Mutations in an antibody Fv designed against YjbR

The target is the YjbR protein from Actinomycetes, possibly a single domain of it: MATSAHVRTIALGLPETEERTTWNQPTFRVQGKIFCWLTEDGAAAGVKVNKAERTELIAADPEKFFHTEHDTRYNVVQIRLDRIDQDELAELVRDAWQATAPARLRSSLEQ

The starting Fv, numbered sequentially along its heavy (H:) and light (L:) chains, is: VH: EVQLLESGGGLVQPGGSLRLSCAASGLTLSSSPMTWVRQAPGKGLEWVSGISVSGGNTYYADSVKGRFTISRDNSKNTLYLQMNSLRAEDTAVYYCAKLGFIDFAGNYWGQGTLVTVSS VL: DIQMTQSPSSLSASVGDRVTITCRSSQGIYDYLAWYQQKPEKAPQSLIYAADKLNSGVPSRFSGSGSGTDFTLTISNLQPEDFATYYCQQLADALGTFGGGTKVEIK

Predicted structure:
């Protein structure tokens, strides 16, 4: 079971990642681009993920993964934090960072 | 089908008050921040006010601070704008809009409600 | 506050023309920029989000480009239904500032 504190710890541990609050929601950014964010109540996190992978994640575990009608137009999925373990959460947050970060930074993390 | 519908506009004297409503159907407002945008006759779009998902943070253009109050009632799926101390320069069509902030807006807009402030 | 300078304020063009509209922000906004089309007496309609991504149903003759402070909307092969007013909006903060608009008129 994960929490918003786990999301923050994972994201801020990634290279050149900063936290910036927008619309009262924490966002995590690499070179200003959002790859992860927390809902106002801290019960869910959103991460960047391509639409095909979003479909697969939701189909595999709709109790854990979802999207809002707003999200259908974007490459994101939401995660219910009380339904995911910390290792799986970390993998998804790192993958979102990888999809967003410049190539130079991605090489350093792959190691 | 997604629809945003503004209401509450009309003719009011300077110094008067109006309350605008924006009712949503086909979508849930509680998942996104909301804004009010206005357009004076023959003029461009002007951002007026915004409100966070929970209603805990509100934002106002300098031209309306202290006079306008944005609020939301997520149980009624409705956004409000209370307009007090109205002035002639507040005359405009008022639109509500639903915004995204993560990958940028594919906005939903209402059709607008006209507010006319005139003696 | 983030200020948006949009140019030109108006232009005249013919069907089939290629037109270019620009927006400049007073500070960096990354790709947090949207473009809208508005026809007389209608609500604005979303064209472009994230500076360069087309909304669903928008013809491919519309394209957006830019990042940081300088942004461009291009309409290739202008059609009769494209004569309208176009606005940019920054979405980098909660204040959502608009550009002044560009009216595209038939020559």
């Amino acid at each position: 079971m994960a929490t918003s504190a786990h999301v923050r710890t994972i994201a801020l541990g990634l290279p050149e990642t900063e936290e910036r609050t927008t619309w009262n929601q924490p966002t995590f950014r690499v070179q200003g681009k959002i790859f992860c964010w927390l809902t106002e109540d801290g019960a869910a996190a959103g991460v960047k993920v391509n639409k095909a992978e979003r479909t697969e994640l939701i189909a595999a575990d709709p109790e854990k993964f979802f999207h809002t009608e707003h999200d259908t137009r974007y490459n994101v999925v939401q995660i219910r934090l009380d339904r995911i373990d910390q290792d799986e959460l970390a993998e998804l947050v790192r993958d979102a960072w990888q999809a967003t970060a410049p190539a130079r930074l991605r090489s350093s993390l792959e190691q | 089908e997604v629809q945003l519908l503004e209401s509450g506009g009309g003719l009011v004297q300077p110094g008067g008050s109006l309350r605008l409503s924006c009712a949503a159907s086909g979508l849930t407002l509680s998942s996104s921040p909301m804004t009010w945008v206005r357009q004076a006759p023959g003029k461009g779009l002007e951002w007026v006010s915004g409100i966070s998902v929970s209603g805990g943070n509100t934002y106002y253009a300098d031209s309306v601070k202290g006079r306008f109050t944005i609020s939301r009632d997520n149980s009624k799926n409705t956004l409000y704008l209370q307009m007090n101390s109205l002035r002639a320069e507040d005359t405009a069509v008022y639109y509500c809009a639903k915004l995204g902030f993560i990958d940028f807006a594919g906005n939903y807009w209402g059709q607008g409600t006209l507010v006319t402030v005139s003696s | 506050d983030i200020q948006m300078t949009q140019s030109p304020s108006s232009l005249s063009a013919s069907v089939g023309d290629r037109v270019t509209i620009t927006c400049r922000s007073s500070q960096g906004i990354y790709d947090y920029l949207a473009w809208y089309q508005q026809k007389p007496e209608k609500a604005p309609q979303s064209l472009i989000y994230a500076a360069d991504k087309l909304n669903s149903g928008v013809p491919s003759r519309f394209s957006g480009s830019g990042s940081g402070t300088d942004f461009t909307l291009t309409i290739s092969n202008l059609q009769p239904e494209d004569f309208a007013t176009y606005y940019c909006q920054q979405l980098a903060d909660a204040l959502g500032t608009f550009g002044g608009g560009t009216k595209v008129e038939i020559k």

All structures, and all judgments of whether a mutation strengthens, weakens or preserves binding, come from computation rather than measurement.

The first variant, H:N57T/L:Y32K, is predicted to bind about as well as the starting design, which remains the best design so far. The start cannot be placed reliably on the target, so its contacts are unknown. In the variant, H:T57 in CDR-H2 grazes target N24, while L:K32 in CDR-L1 lies near target R29, an unpromising pairing of positive charges.

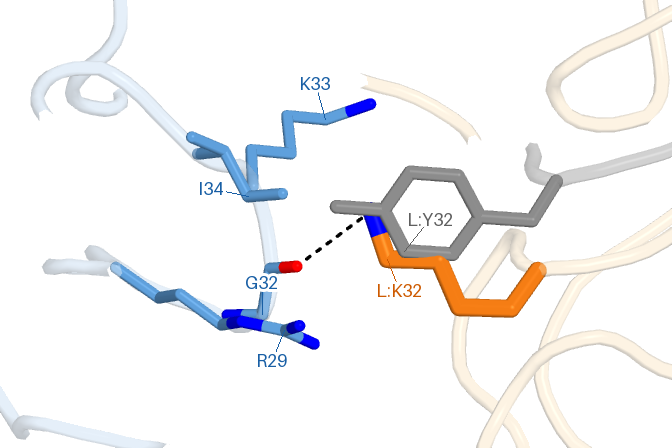
L:Y32K near target R29, G32, K33 and I34, with the old side chain in gray, the new one in orange and target residues in blue. Throughout, dashed lines are the polar contacts of just the one model drawn; the text follows the consensus of the predictions, so the two can differ.

H:S52I/H:G106R is predicted to weaken binding. It replaces a small polar CDR-H2 residue with a branched hydrophobic one and puts a long, charged side chain at a flexible CDR-H3 glycine. The binding position remains uncertain, so contacts cannot explain the loss.

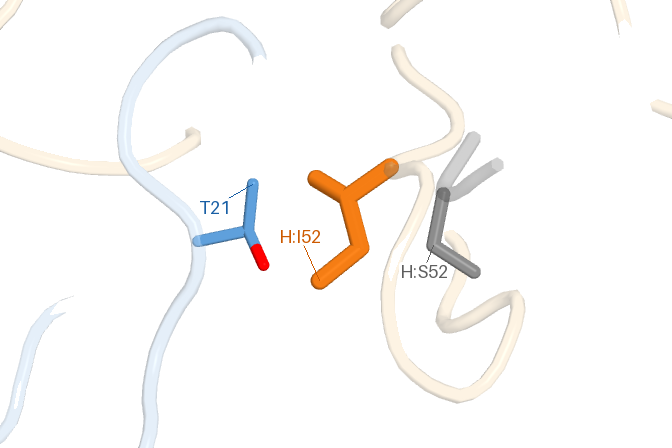
H:S52I and target T21, with the old binder superimposed on the new pose.

With H:I102W, predicted binding is weaker. No dependable pose emerges, but tryptophan is much larger than isoleucine, and this part of CDR-H3 may lack room for it.

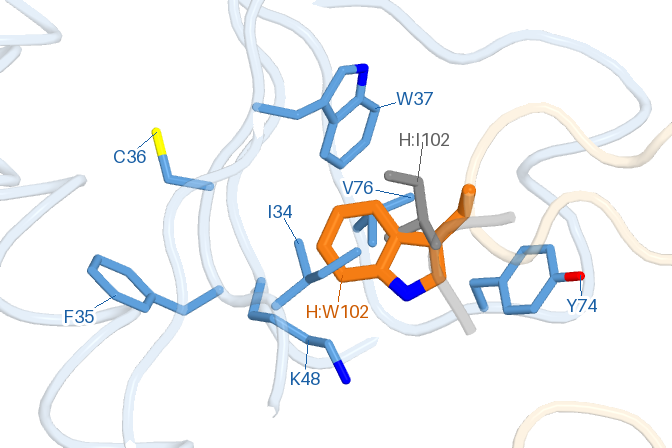
H:I102W with target residues including I34, W37, Y74 and V76.

H:L99Y/H:D103L is predicted to be harmful. Within CDR-H3, a leucine becomes a larger aromatic residue and an aspartate loses its charge. The interface is unresolved, and either mutation could be responsible.

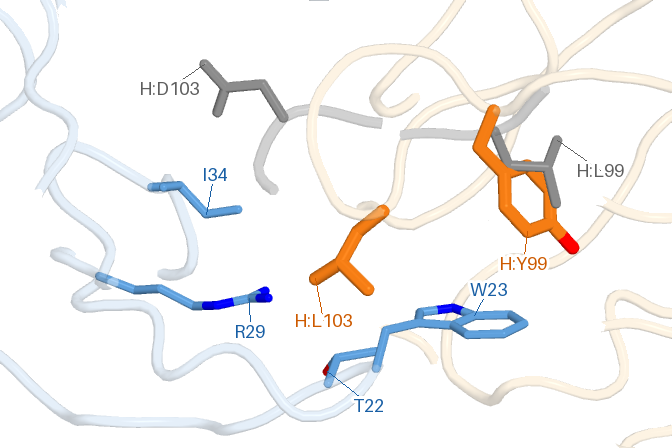
H:L99Y/H:D103L and target T22, W23, R29 and I34, with the old binder overlaid on the new pose.

The variant H:I51F/L:D31T is predicted to bind worse. It adds bulk at the start of CDR-H2 and removes a negative charge from CDR-L1, but there are no reliable contacts to show which matters.

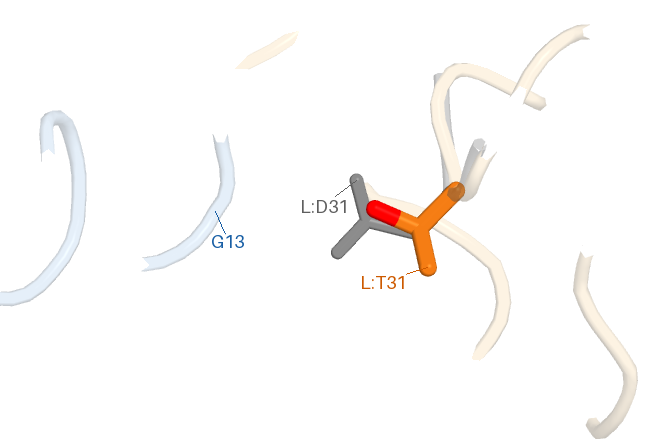
L:D31T and target G13, with the old binder superimposed on the new pose.

H:S52K is predicted to bind more weakly. Its placement on the target is uncertain, although this result and the earlier isoleucine variant are both consistent with a preference for a small residue here.

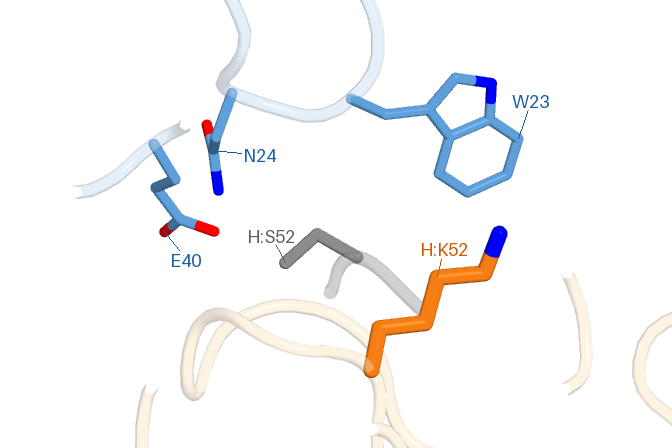
H:S52K with target W23, N24 and E40.

For H:F104A/L:D31E, predicted binding is weaker. CDR-H3 loses an aromatic ring, while the CDR-L1 acid grows longer and keeps its charge. Lost hydrophobic surface is a plausible cause, but no trustworthy pose supports that reading.

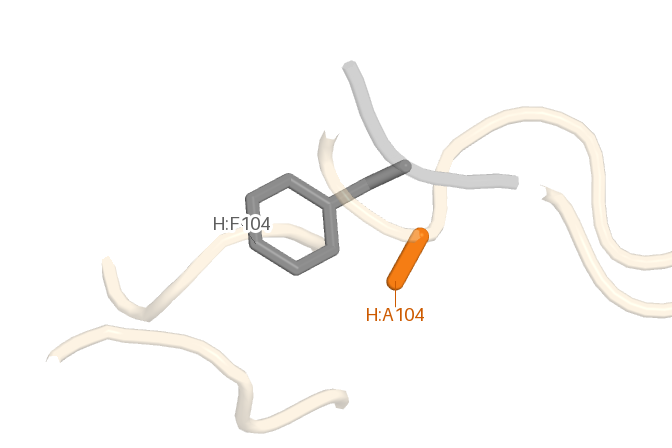
H:F104A, with no target residue near enough to be drawn.

H:S52H/H:N107R is predicted to weaken binding, again without a settled pose. Every larger replacement of H:S52 has accompanied a loss, though here the new positive charge in CDR-H3 could also contribute.

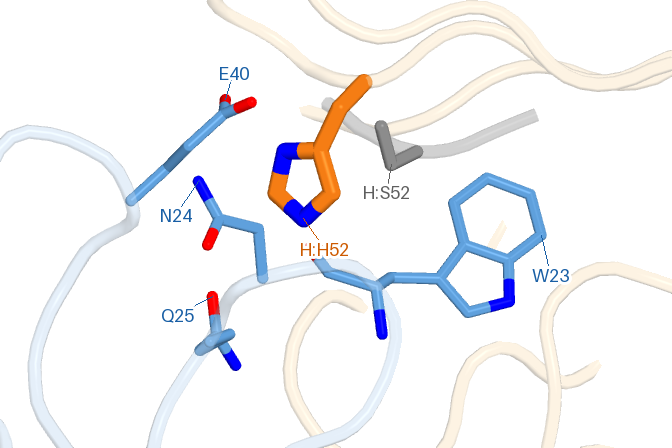
H:S52H with target W23, N24, Q25 and E40.

H:L27A is predicted to be harmless, with no gain, and is not kept. Shortening this CDR-H1 side chain leaves the pose undetermined, so little can be said about its role.

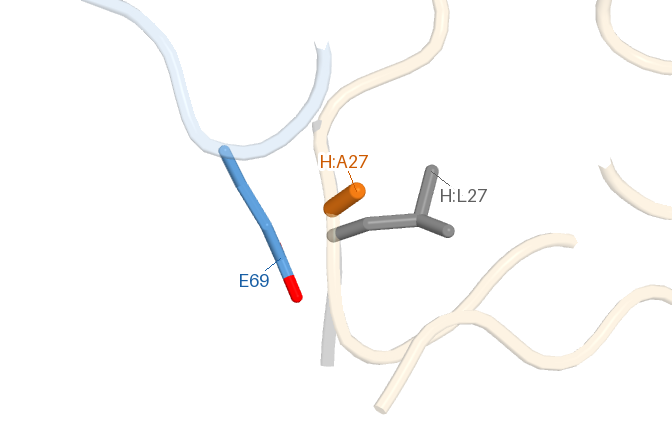
H:L27A and target E69.

H:L99T is predicted to bind worse. Contacts are unavailable, but threonine is smaller and more polar than leucine. Together with the tyrosine variant, this suggests that the position may suit a medium-sized aliphatic side chain.

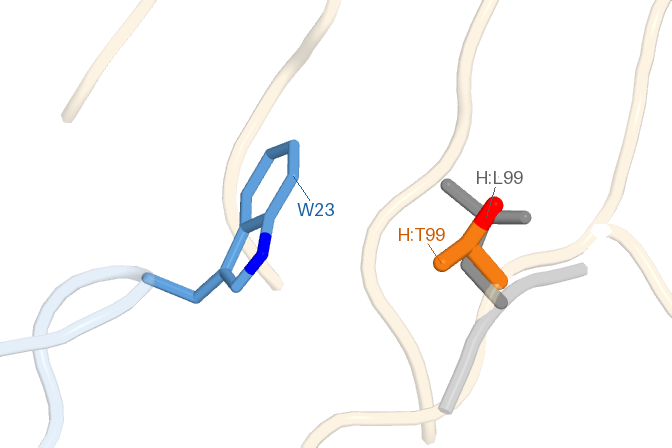
H:L99T and target W23.

H:N107V/L:A94V is predicted to strengthen binding and becomes the best design so far. The complex now has a credible pose, in which L:V94 in CDR-L3 packs against W23 in a target loop. Valine offers the indole ring more nonpolar surface than alanine, which may explain the gain. H:V107 makes no persistent target contact but could influence the shape of CDR-H3, so neither mutation can be credited alone.

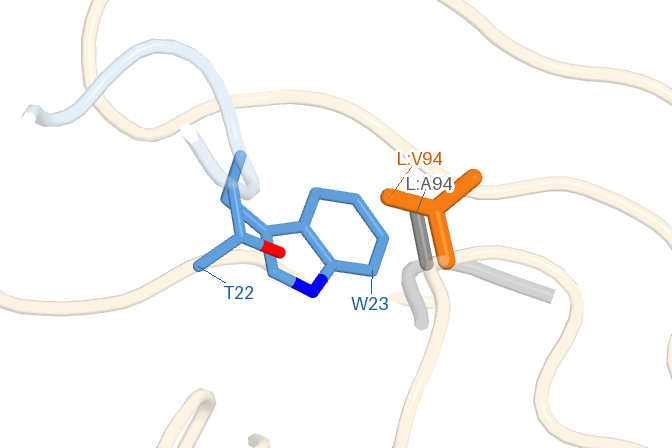
L:A94V with target T22 and W23.

On this new background, H:Y108D/L:Y49F leaves predicted binding essentially unchanged and is not retained. In CDR-H3, the hydrogen bond from H:Y108 to the backbone of target H70 gives way to a salt bridge between H:D108 and target R73. Framework residue L:Y49 packs against target R73 and Y74, whereas phenylalanine holds no lasting contact. Elsewhere, H:F101 gains packing with target T27. These gains and losses may cancel.

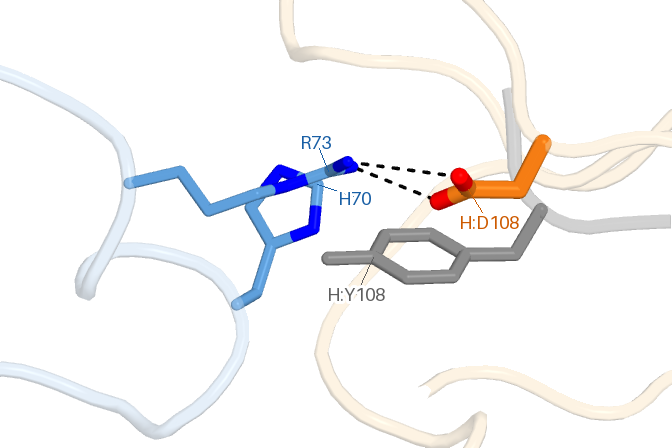
H:Y108D with target H70 and R73.

H:I51W is predicted to bind far more weakly than the best design so far. The isoleucine only brushes target W23, yet with tryptophan the pose is no longer reliable. Side chains here usually point into the antibody domain, so a large ring may distort CDR-H2, an inference that also fits the earlier phenylalanine variant.

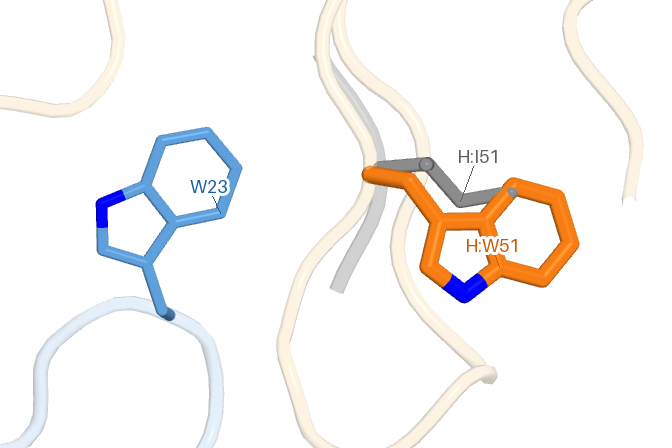
H:I51W and target W23, with the variant overlaid on the earlier design's pose.

H:G100D is predicted to bind far more tightly and is carried forward. The CDR-H3 glycine has no stable target contact. Aspartate hydrogen-bonds to target T72 and to the backbone of R73, and packs against T72 and Y74. In addition, H:K98 gains packing and a salt bridge with target D71, and H:F101 packs against T72. A short carboxylate is well suited to accepting hydrogen bonds from hydroxyl and backbone amide groups, and it probably anchors this target loop for its neighbors too.

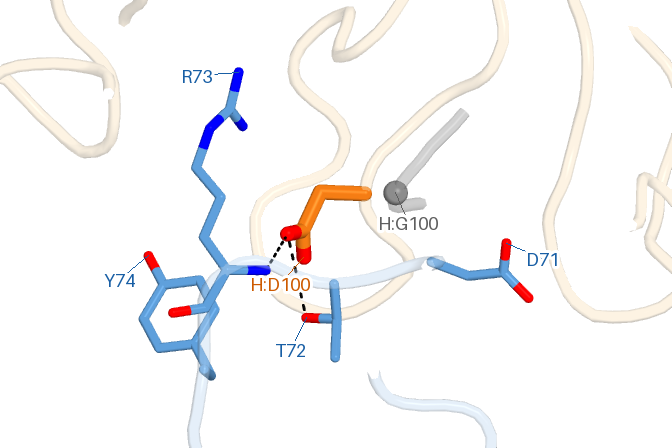
H:G100D with target D71, T72, R73 and Y74.

Adding L:A92Y/L:D93E in CDR-L3 is predicted to be helpful, and this variant becomes the best design so far. L:A92 hydrogen-bonds through its backbone to R20, on a target strand. Tyrosine keeps that bond and adds side-chain hydrogen bonding and packing with R20, as suits a polar aromatic residue beside an arginine. L:E93, like the aspartate before it, only skims R20. The contacts point to the tyrosine, although the mutations are not tested separately.

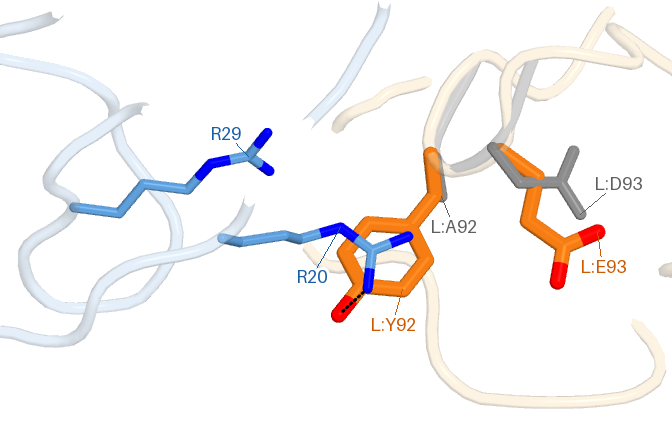
L:A92Y/L:D93E with target R20 and R29.

With H:S31N/L:L95Q, predicted binding stays about the same, and neither mutation is kept. In CDR-H1, H:S31 hydrogen-bonds to and packs against target E69. Asparagine instead hydrogen-bonds to the side chain and backbone of target T68 while packing against both residues, apparently an even trade. Neither residue at L:95 in CDR-L3 engages the target consistently.

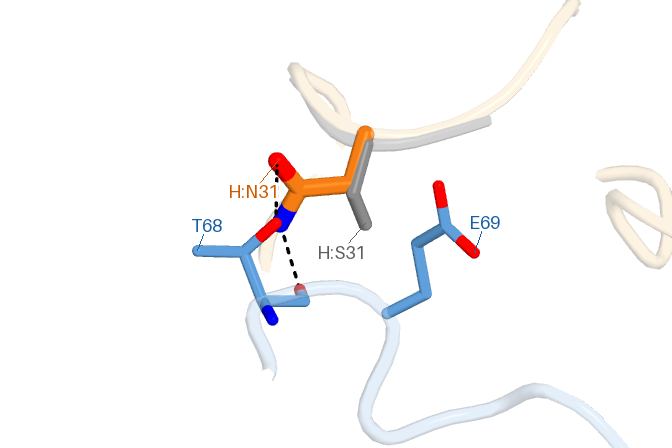
H:S31N with target T68 and E69.

The best design overall carries H:G100D/H:N107V/L:A92Y/L:D93E/L:A94V. It has a confidently modelled interface and is predicted to bind far better than the start.

Its sequence is: VH: EVQLLESGGGLVQPGGSLRLSCAASGLTLSSSPMTWVRQAPGKGLEWVSGISVSGGNTYYADSVKGRFTISRDNSKNTLYLQMNSLRAEDTAVYYCAKLDFIDFAGVYWGQGTLVTVSS VL: DIQMTQSPSSLSASVGDRVTITCRSSQGIYDYLAWYQQKPEKAPQSLIYAADKLNSGVPSRFSGSGSGTDFTLTISNLQPEDFATYYCQQLYEVLGTFGGGTKVEIK

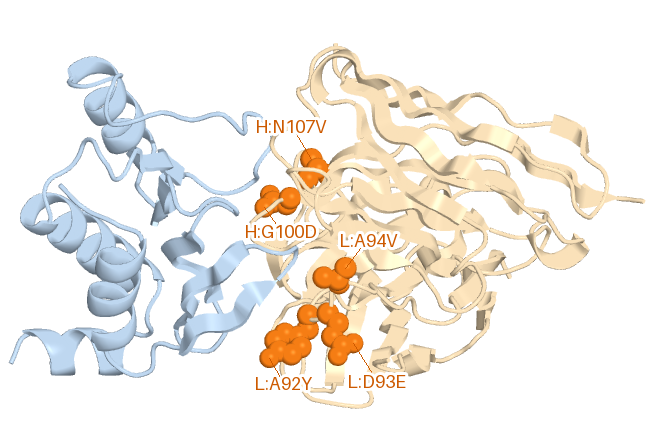
The final complex, with the target in pale blue, the binder in pale orange and side chains that differ from the start as orange spheres.

For this target, the predictions favor a polar grip on the loop from D71 to Y74. The clearest evidence is for aspartate at H:100, bonding to target T72 and the R73 backbone. Around it, H:K98 and H:D103 supply opposite charges to target D71 and R73, and L:Y49 packs against R73 and Y74.

The models also favor hydrophobic cover for target W23, provided by H:L99, H:F104 and L:V94 along with H:P33, H:T35 and H:Y59. Nonpolar H:F101 and H:I102 meet target W37, with the isoleucine also reaching Y74 and V76. On the light-chain side, tyrosines at L:92 and L:32 suit target R20 and R29, and acidic L:D31 complements target K33. A small polar residue at H:31 serves target T68 or E69. Many of these roles rest on modelled contacts rather than isolated mutations.

The predictions most strongly disfavor a bulky aromatic residue at H:51. They also argue against enlarging H:S52 or H:I102, replacing H:L99 with a polar residue and, more tentatively, removing the H:D103 charge or the H:F104 ring, although those variants are all judged without a reliable pose.